# Nanobody substitutions against a RelE/ParE family toxin

An arginine, long and positively charged, sits in a loop near a stretch of largely nonpolar helical residues on the target, a RelE/ParE family toxin of a type II toxin-antitoxin system. The binder modelled against it was a nanobody (VHH). All structures and outcomes described here were predicted by computation, and none was measured.

Target sequence: MIQSFGNKETEAVFKRQRTRRFGAFQKPALVKLLMLHAATRIEDLRVPPGNRLEALKGDRAGQYSIRINQQWRICFRFENGDAYDVEISDYH

Starting nanobody: EVQLVESGGGLVQPGRSLTLSCAASGFLVSFFVVGWYRQAPGKQRELVAAILRGSTYYADSVKGRFTISRDNAKNSIYLQMNSLRPEDTALYYCALILPLPSGPSYDDGDYWGQGTQVTVSS

Predicted structure:
């Protein structure tokens, strides 16, 4: 389950509230956030393969990401069936 | 990308049966509310049946005649339509239904397939 968000804009998408920043892809983002919320193990997020589940490295070591579209991903920590610091991030 | 593709529509006589299929991609049908809507000419689109985990919903007009089912391995949902009537003539859509912010509630669908035509005529 999602337990925390990295910013208020990502939380607004999850609550189906309007955002200026993410308006163009709010539905696809919400679908991915709901999959993250339903996941009980990190392996659950390997399917569908379009999630492009990735364990992050460097400055983001200890985090994962899943893909929303070619530009945007959801970054998060995942521990014991829970997701923390969930954030939509630009990935050019 | 979320995609929904319906198939199985056609022309059938009253009293006969038909099975509609909906292949989904970009999400898992086991995690979401997925359902069938229909739209007859000149009418508003209506929810016919929906499935969420172990729960099903049916419109009163189809109860006892239609059965929604899910195949998680094929990521698909089906609508078995028995005892078809001319009133069942419509364009049938598979839809992904996202929850409202206020809690679990069916709303109008958020993603739609192209629809498959069912025509029941003597």
């Amino acid at each position: 389950m999602i337990q925390s968000f990295g910013n208020k804009e990502t939380e607004a998408v999850f609550k189906r509230q309007r955002t200026r920043r993410f308006g163009a892809f709010q539905k696809p983002a919400l679908v991915k956030l709901l999959m993250l919320h339903a996941a009980t193990r990190i392996e659950d997020l390997r399917v569908p393969p379009g999630n492009r589940l990735e364990a992050l490295k460097g400055d983001r070591a200890g985090q994962y990401s899943i893909r929303i579209n070619q530009q945007w991903r959801i970054c998060f920590r995942f521990e014991n069936g829970d997701a923390y610091d969930v954030e939509i991030s630009d990935y050019h | 990308e979320v995609q929904l593709v319906e198939s199985g529509g056609g022309l059938v006589q009253p009293g006969r049966s038909l099975t509609l299929s909906c292949a989904a991609s970009g999400f898992l049908v086991s995690f979401f509310v997925v359902g069938w809507y229909r739209q007859a000419p000149g009418k508003q689109r209506e929810l016919v049946a929906a499935i969420l985990r172990g729960s099903t919903y049916y419109a009163d007009s189809v109860k006892g005649r239609f059965t929604i089912s899910r195949d998680n391995a094929k990521n698909s949902i089906y609508l078995q339509m028995n005892s078809l009537r001319p009133e069942d003539t419509a364009l049938y859509y598979c839809a992904l239904i996202l929850p409202l912010p206020s809690g679990p509630s069916y709303d109008d669908g958020d993603y739609w397939g192209q629809g498959t035509q069912v025509t029941v005529s003597s």

Residues are numbered sequentially along each chain, not by an antibody scheme, and CDR1 to CDR3 are the nanobody's variable loops. Each step was made from, and compared with, the best design so far, called the parent sequence.

1. F32L replaced the binder's Phe32 in CDR1, whose contacts were unknown because the starting design could not be placed reliably on the target. The variant scored far above the start and became the parent sequence. Leu32 rested against target Leu34, suggesting that a branched aliphatic side chain fitted this helix better than an aromatic ring.

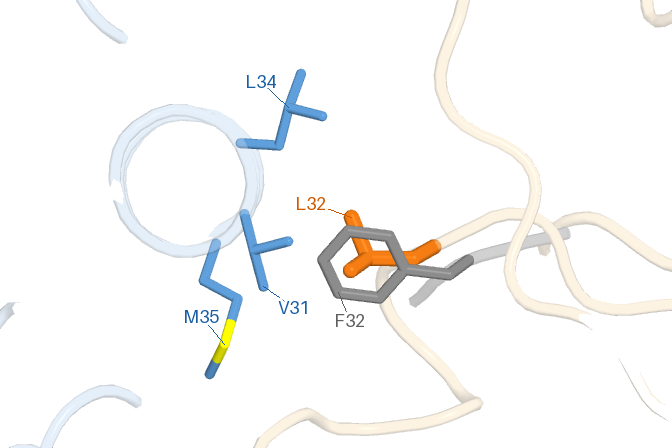
F32L beside target Val31, Leu34 and Met35, with the old side chain in gray, the new one in orange and target residues in blue. Only one of the repeated predictions is pictured each time, with dashes for its possible hydrogen bonds; some don't hold up in repeat predictions, and the text doesn't count them.

2. F31Q+P101Y changed Phe31 in CDR1, which lay against target Met35, Ala38, Ala39 and Asp44, and Pro101 in CDR3, which touched target Arg16. The predicted loss was large, and the pair was discarded. No dependable binding mode remained. Either a polar amide on a mostly nonpolar patch or the removal of proline's backbone constraint could have been responsible.

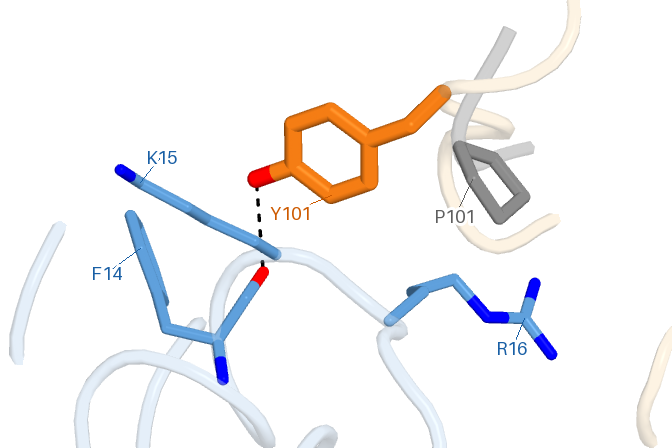
P101Y near target Phe14, Lys15 and Arg16.

3. L98I altered Leu98 in CDR3, which made a backbone hydrogen bond to target Arg16 and nestled against target Lys27, Leu30 and Val31. It scored far below the parent sequence, so leucine stayed. The variant had no convincing placement. Isoleucine has the same volume but branches closer to the backbone, so shape probably mattered here as well as hydrophobicity.

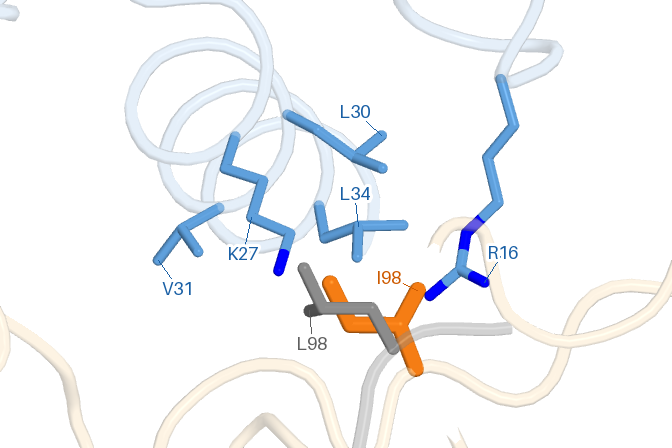
L98I among target Arg16, Lys27, Leu30, Val31 and Leu34.

4. L32W put tryptophan in place of the CDR1 leucine that met target Leu34. A large predicted loss followed, and the substitution was dropped. The complex could no longer be modelled with confidence. Like the original phenylalanine, tryptophan may have been too bulky for the space beside the helix.

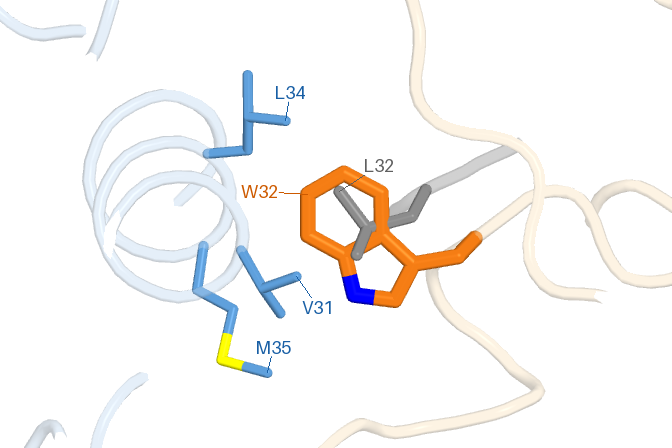
L32W beside target Val31, Leu34 and Met35.

5. Y111M exchanged Tyr111 in CDR3, which leaned on target Lys27 and Val31, for methionine. The variant scored far below the parent sequence and was set aside. Its position on the target was uncertain. A flat ring can cover both a lysine's hydrocarbon stem and a nearby valine, a role that flexible methionine may have filled poorly.

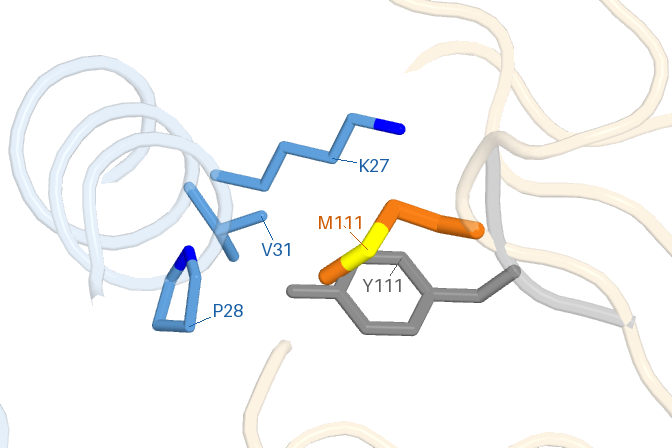
Y111M near target Lys27, Pro28 and Val31.

6. F31N introduced asparagine where the binder's Phe31 covered target Met35, Ala38, Ala39 and Asp44. The result was a large predicted loss, and phenylalanine was retained. No reliable complex emerged, plausibly because a short polar amide could not bury the methionine and alanine surfaces as the ring had.

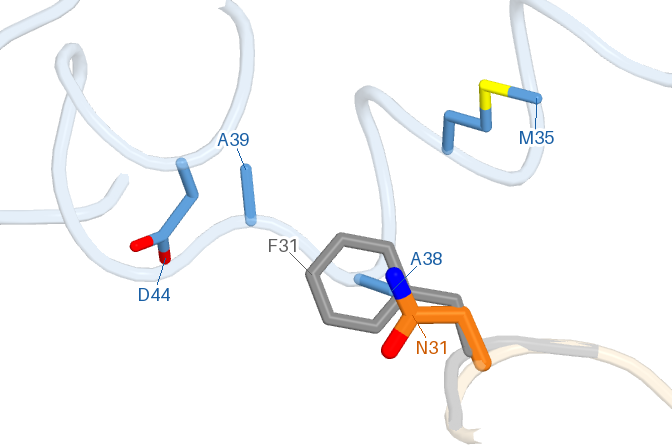
F31N facing target Met35, Ala38, Ala39 and Asp44.

7. L32P placed proline at the CDR1 position that touched target Leu34. This scored far below the parent sequence and was not kept. The nanobody lacked a well-defined binding mode. Proline reaches less far than leucine and restricts the backbone, so it may have both lost the contact and bent the loop.

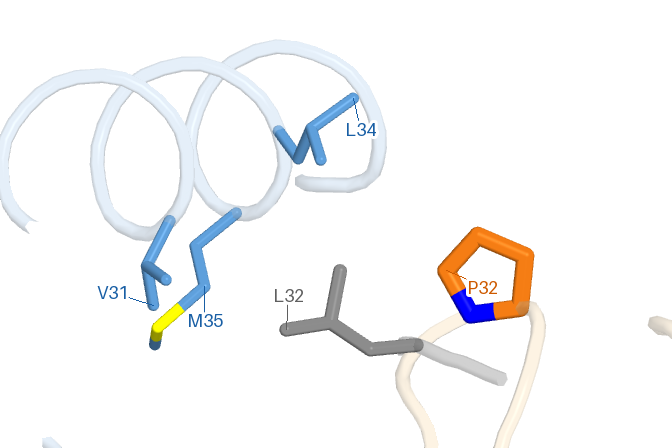
L32P, laid onto the earlier design's pose, beside target Val31, Leu34 and Met35.

8. L32F+P101L restored phenylalanine where binder Leu32 met target Leu34, and replaced binder Pro101, which touched target Arg16. The pair brought a large predicted loss and was rejected. As with the starting design, no trustworthy placement was found. The return of Phe32 could have been enough to explain this, leaving the effect of Leu101 unknown.

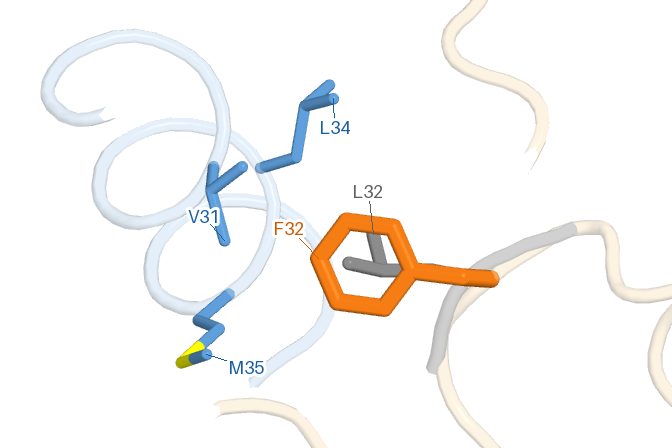
L32F beside target Val31, Leu34 and Met35.

9. L28V+R53K shortened Leu28 in CDR1, which contacted target loop residues Val47 and Pro48, and changed Arg53 in CDR2, which only grazed target Ala38. The variant scored above the parent sequence, and both substitutions were carried forward. Val28 kept the contact with Val47 alone, Lys53 had no persistent partner, and binder Phe31 lost touch with target Ala39. These contacts did not explain the gain, and neither substitution could be credited separately.

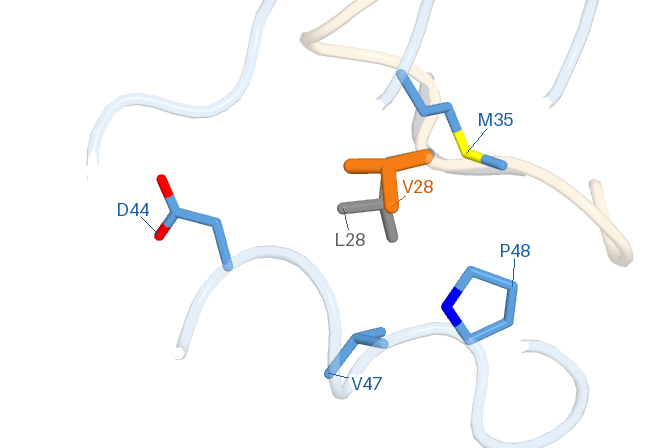
L28V near target Met35, Asp44, Val47 and Pro48.

10. F31L substituted leucine for the CDR1 ring that now lay on target Met35, Ala38 and Asp44. It gave a predicted loss, and Phe31 stayed. Leu31 reached only Ala38, while binder Asp110 traded its backbone hydrogen bond to target Lys27 for a salt bridge with the same residue. Leucine apparently preserved the binding mode better than asparagine had, but covered less of the patch than phenylalanine.

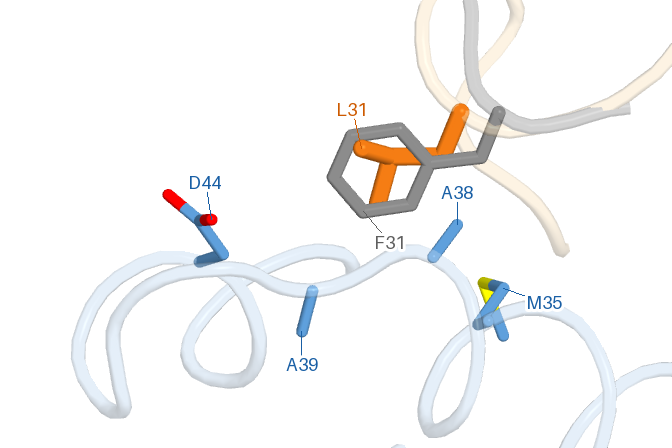
F31L facing target Met35, Ala38, Ala39 and Asp44.

11. Y57K put lysine in place of Tyr57, a CDR2 residue with no lasting contact with the target. A predicted gain made this variant the parent sequence. Lys57 had no regular partner on the target either, so direct contacts offered no explanation.

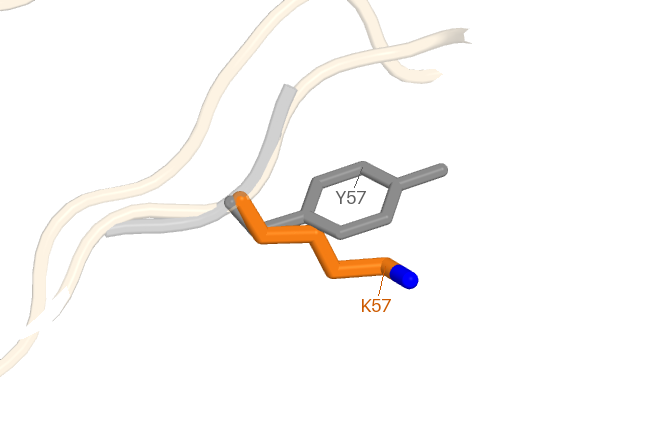
Y57K, with no target residue close enough to be drawn.

12. F31L was made again, now alongside Lys57, with binder Phe31 still against target Met35, Ala38 and Asp44. Once more it scored below the parent sequence and was dropped. Leu31 again touched only Ala38, supporting the inference that the breadth of the ring was useful.

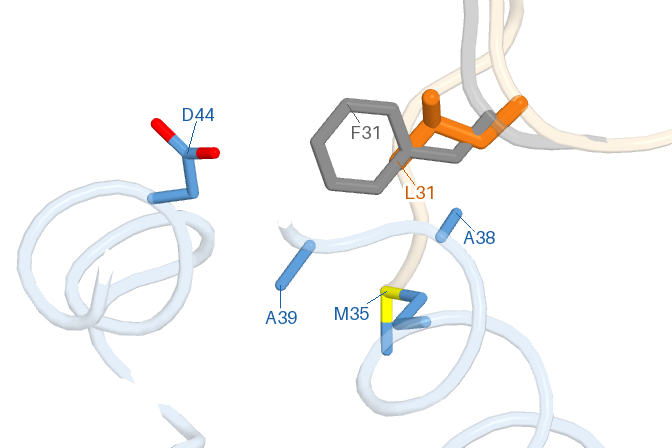
F31L with target Met35, Ala38, Ala39 and Asp44.

13. V28A trimmed the CDR1 valine that rested on target Val47. The outcome was a predicted loss, so valine was kept. Ala28 merely brushed target Met35, Val47 and Pro48, and binder Phe31 lost its contact with Met35. A lone methyl group was probably too small to seat this part of CDR1 against the target.

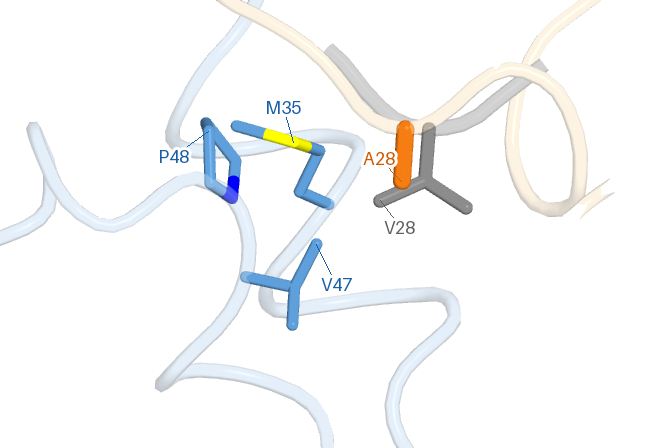
V28A near target Met35, Val47 and Pro48.

14. F31L+S105R replaced binder Phe31, which spanned target Met35, Ala38 and Asp44, together with Ser105 in CDR3, which made no consistent contact. The pair scored below the parent sequence and was discarded. Leu31 retained only Ala38, and Arg105 brought its positive charge close to that of target Arg16. Repulsion was possible, although F31L alone had already caused a comparable loss.

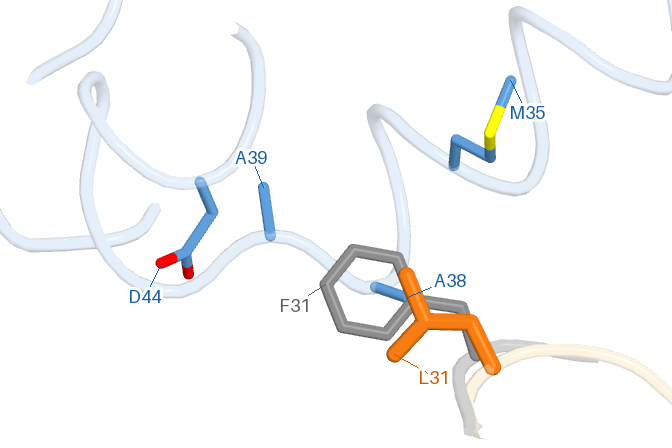
F31L near target Met35, Ala38, Ala39 and Asp44.

15. S105R alone changed the same CDR3 serine, which had no regular partner on the target. It scored about level with the parent sequence and was not adopted. Arg105 formed no lasting contact, and the neutral result pointed to F31L as the likely cause of the loss in step 14.

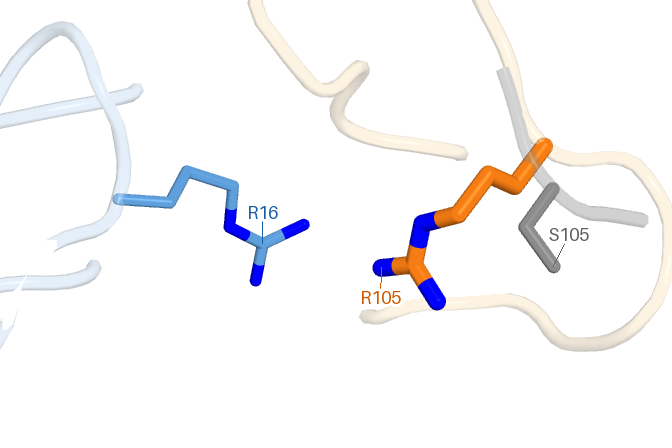
S105R with target Arg16.

16. L52F enlarged Leu52, a CDR2 residue that did not consistently touch the target. The prediction was essentially unchanged, and leucine remained. Phe52 also lacked a persistent contact, though binder Phe31 regained target Ala39. That particular contact therefore seemed to count for little.

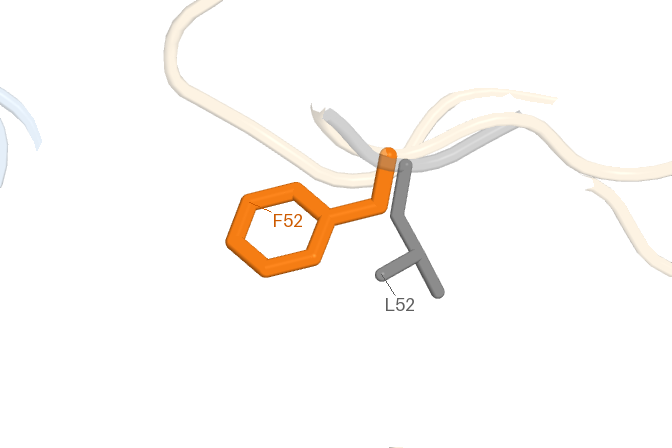
L52F, with no target residue near enough to be drawn.

17. L100P introduced proline at Leu100 in CDR3, which only skimmed target Arg16. There was no clear predicted gain or loss, and the parent sequence stood. Pro100 touched Arg16 just as lightly, while binder Pro101 gained a contact with it. The loop apparently tolerated proline where the side chain contributed little packing.

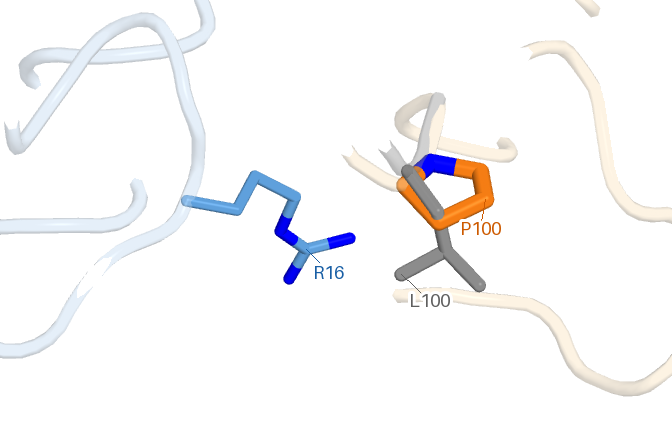
L100P near target Arg16.

The best design was the one from step 11, carrying L28V+F32L+R53K+Y57K. It scored far above the start, and its interface was predicted with moderate confidence.

Final nanobody: EVQLVESGGGLVQPGRSLTLSCAASGFVVSFLVVGWYRQAPGKQRELVAAILKGSTKYADSVKGRFTISRDNAKNSIYLQMNSLRPEDTALYYCALILPLPSGPSYDDGDYWGQGTQVTVSS

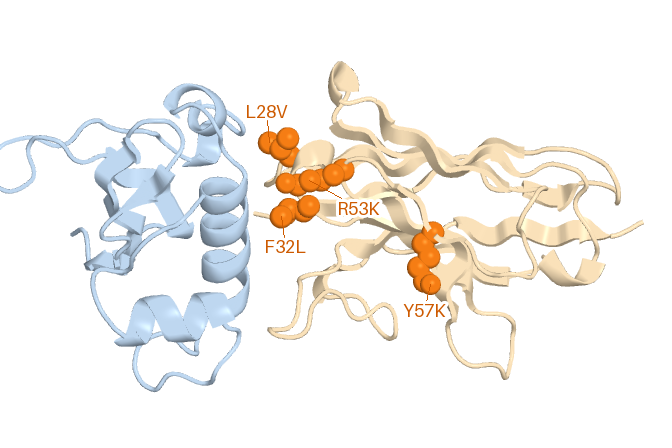
The whole final complex, with the target in pale blue, the binder in pale orange and the side chains that differ from the start as orange spheres.

Against this target, the predictions favored nonpolar side chains of closely matched size in CDR1. Binder position 32 did best with leucine against target Leu34, and far worse with phenylalanine, tryptophan or proline. Position 31 favored phenylalanine across target Met35, Ala38 and Asp44, with leucine poorer and asparagine much poorer. Position 28 favored valine over alanine against target Val47.

In CDR3, the predictions favored Leu98, set against target Lys27, Leu30, Val31 and Leu34 with a backbone hydrogen bond to target Arg16, and the aromatic Tyr111 over target Lys27 and Val31. Binder Asp110 added a salt bridge to Arg16 and a backbone hydrogen bond to Lys27, while binder Val2, Pro99 and Pro101 touched target Val31, Leu34 and Lys15, respectively, although none of these was substituted alone. Binder Lys53 and Lys57 accompanied predicted gains without steady contacts, and positions 52, 100 and 105 tolerated the substitutions tried. The changes to avoid, by these predictions, were polar or undersized side chains on the nonpolar patch, aromatic bulk or proline at position 32, and even such mild-looking exchanges as isoleucine at 98 or methionine at 111.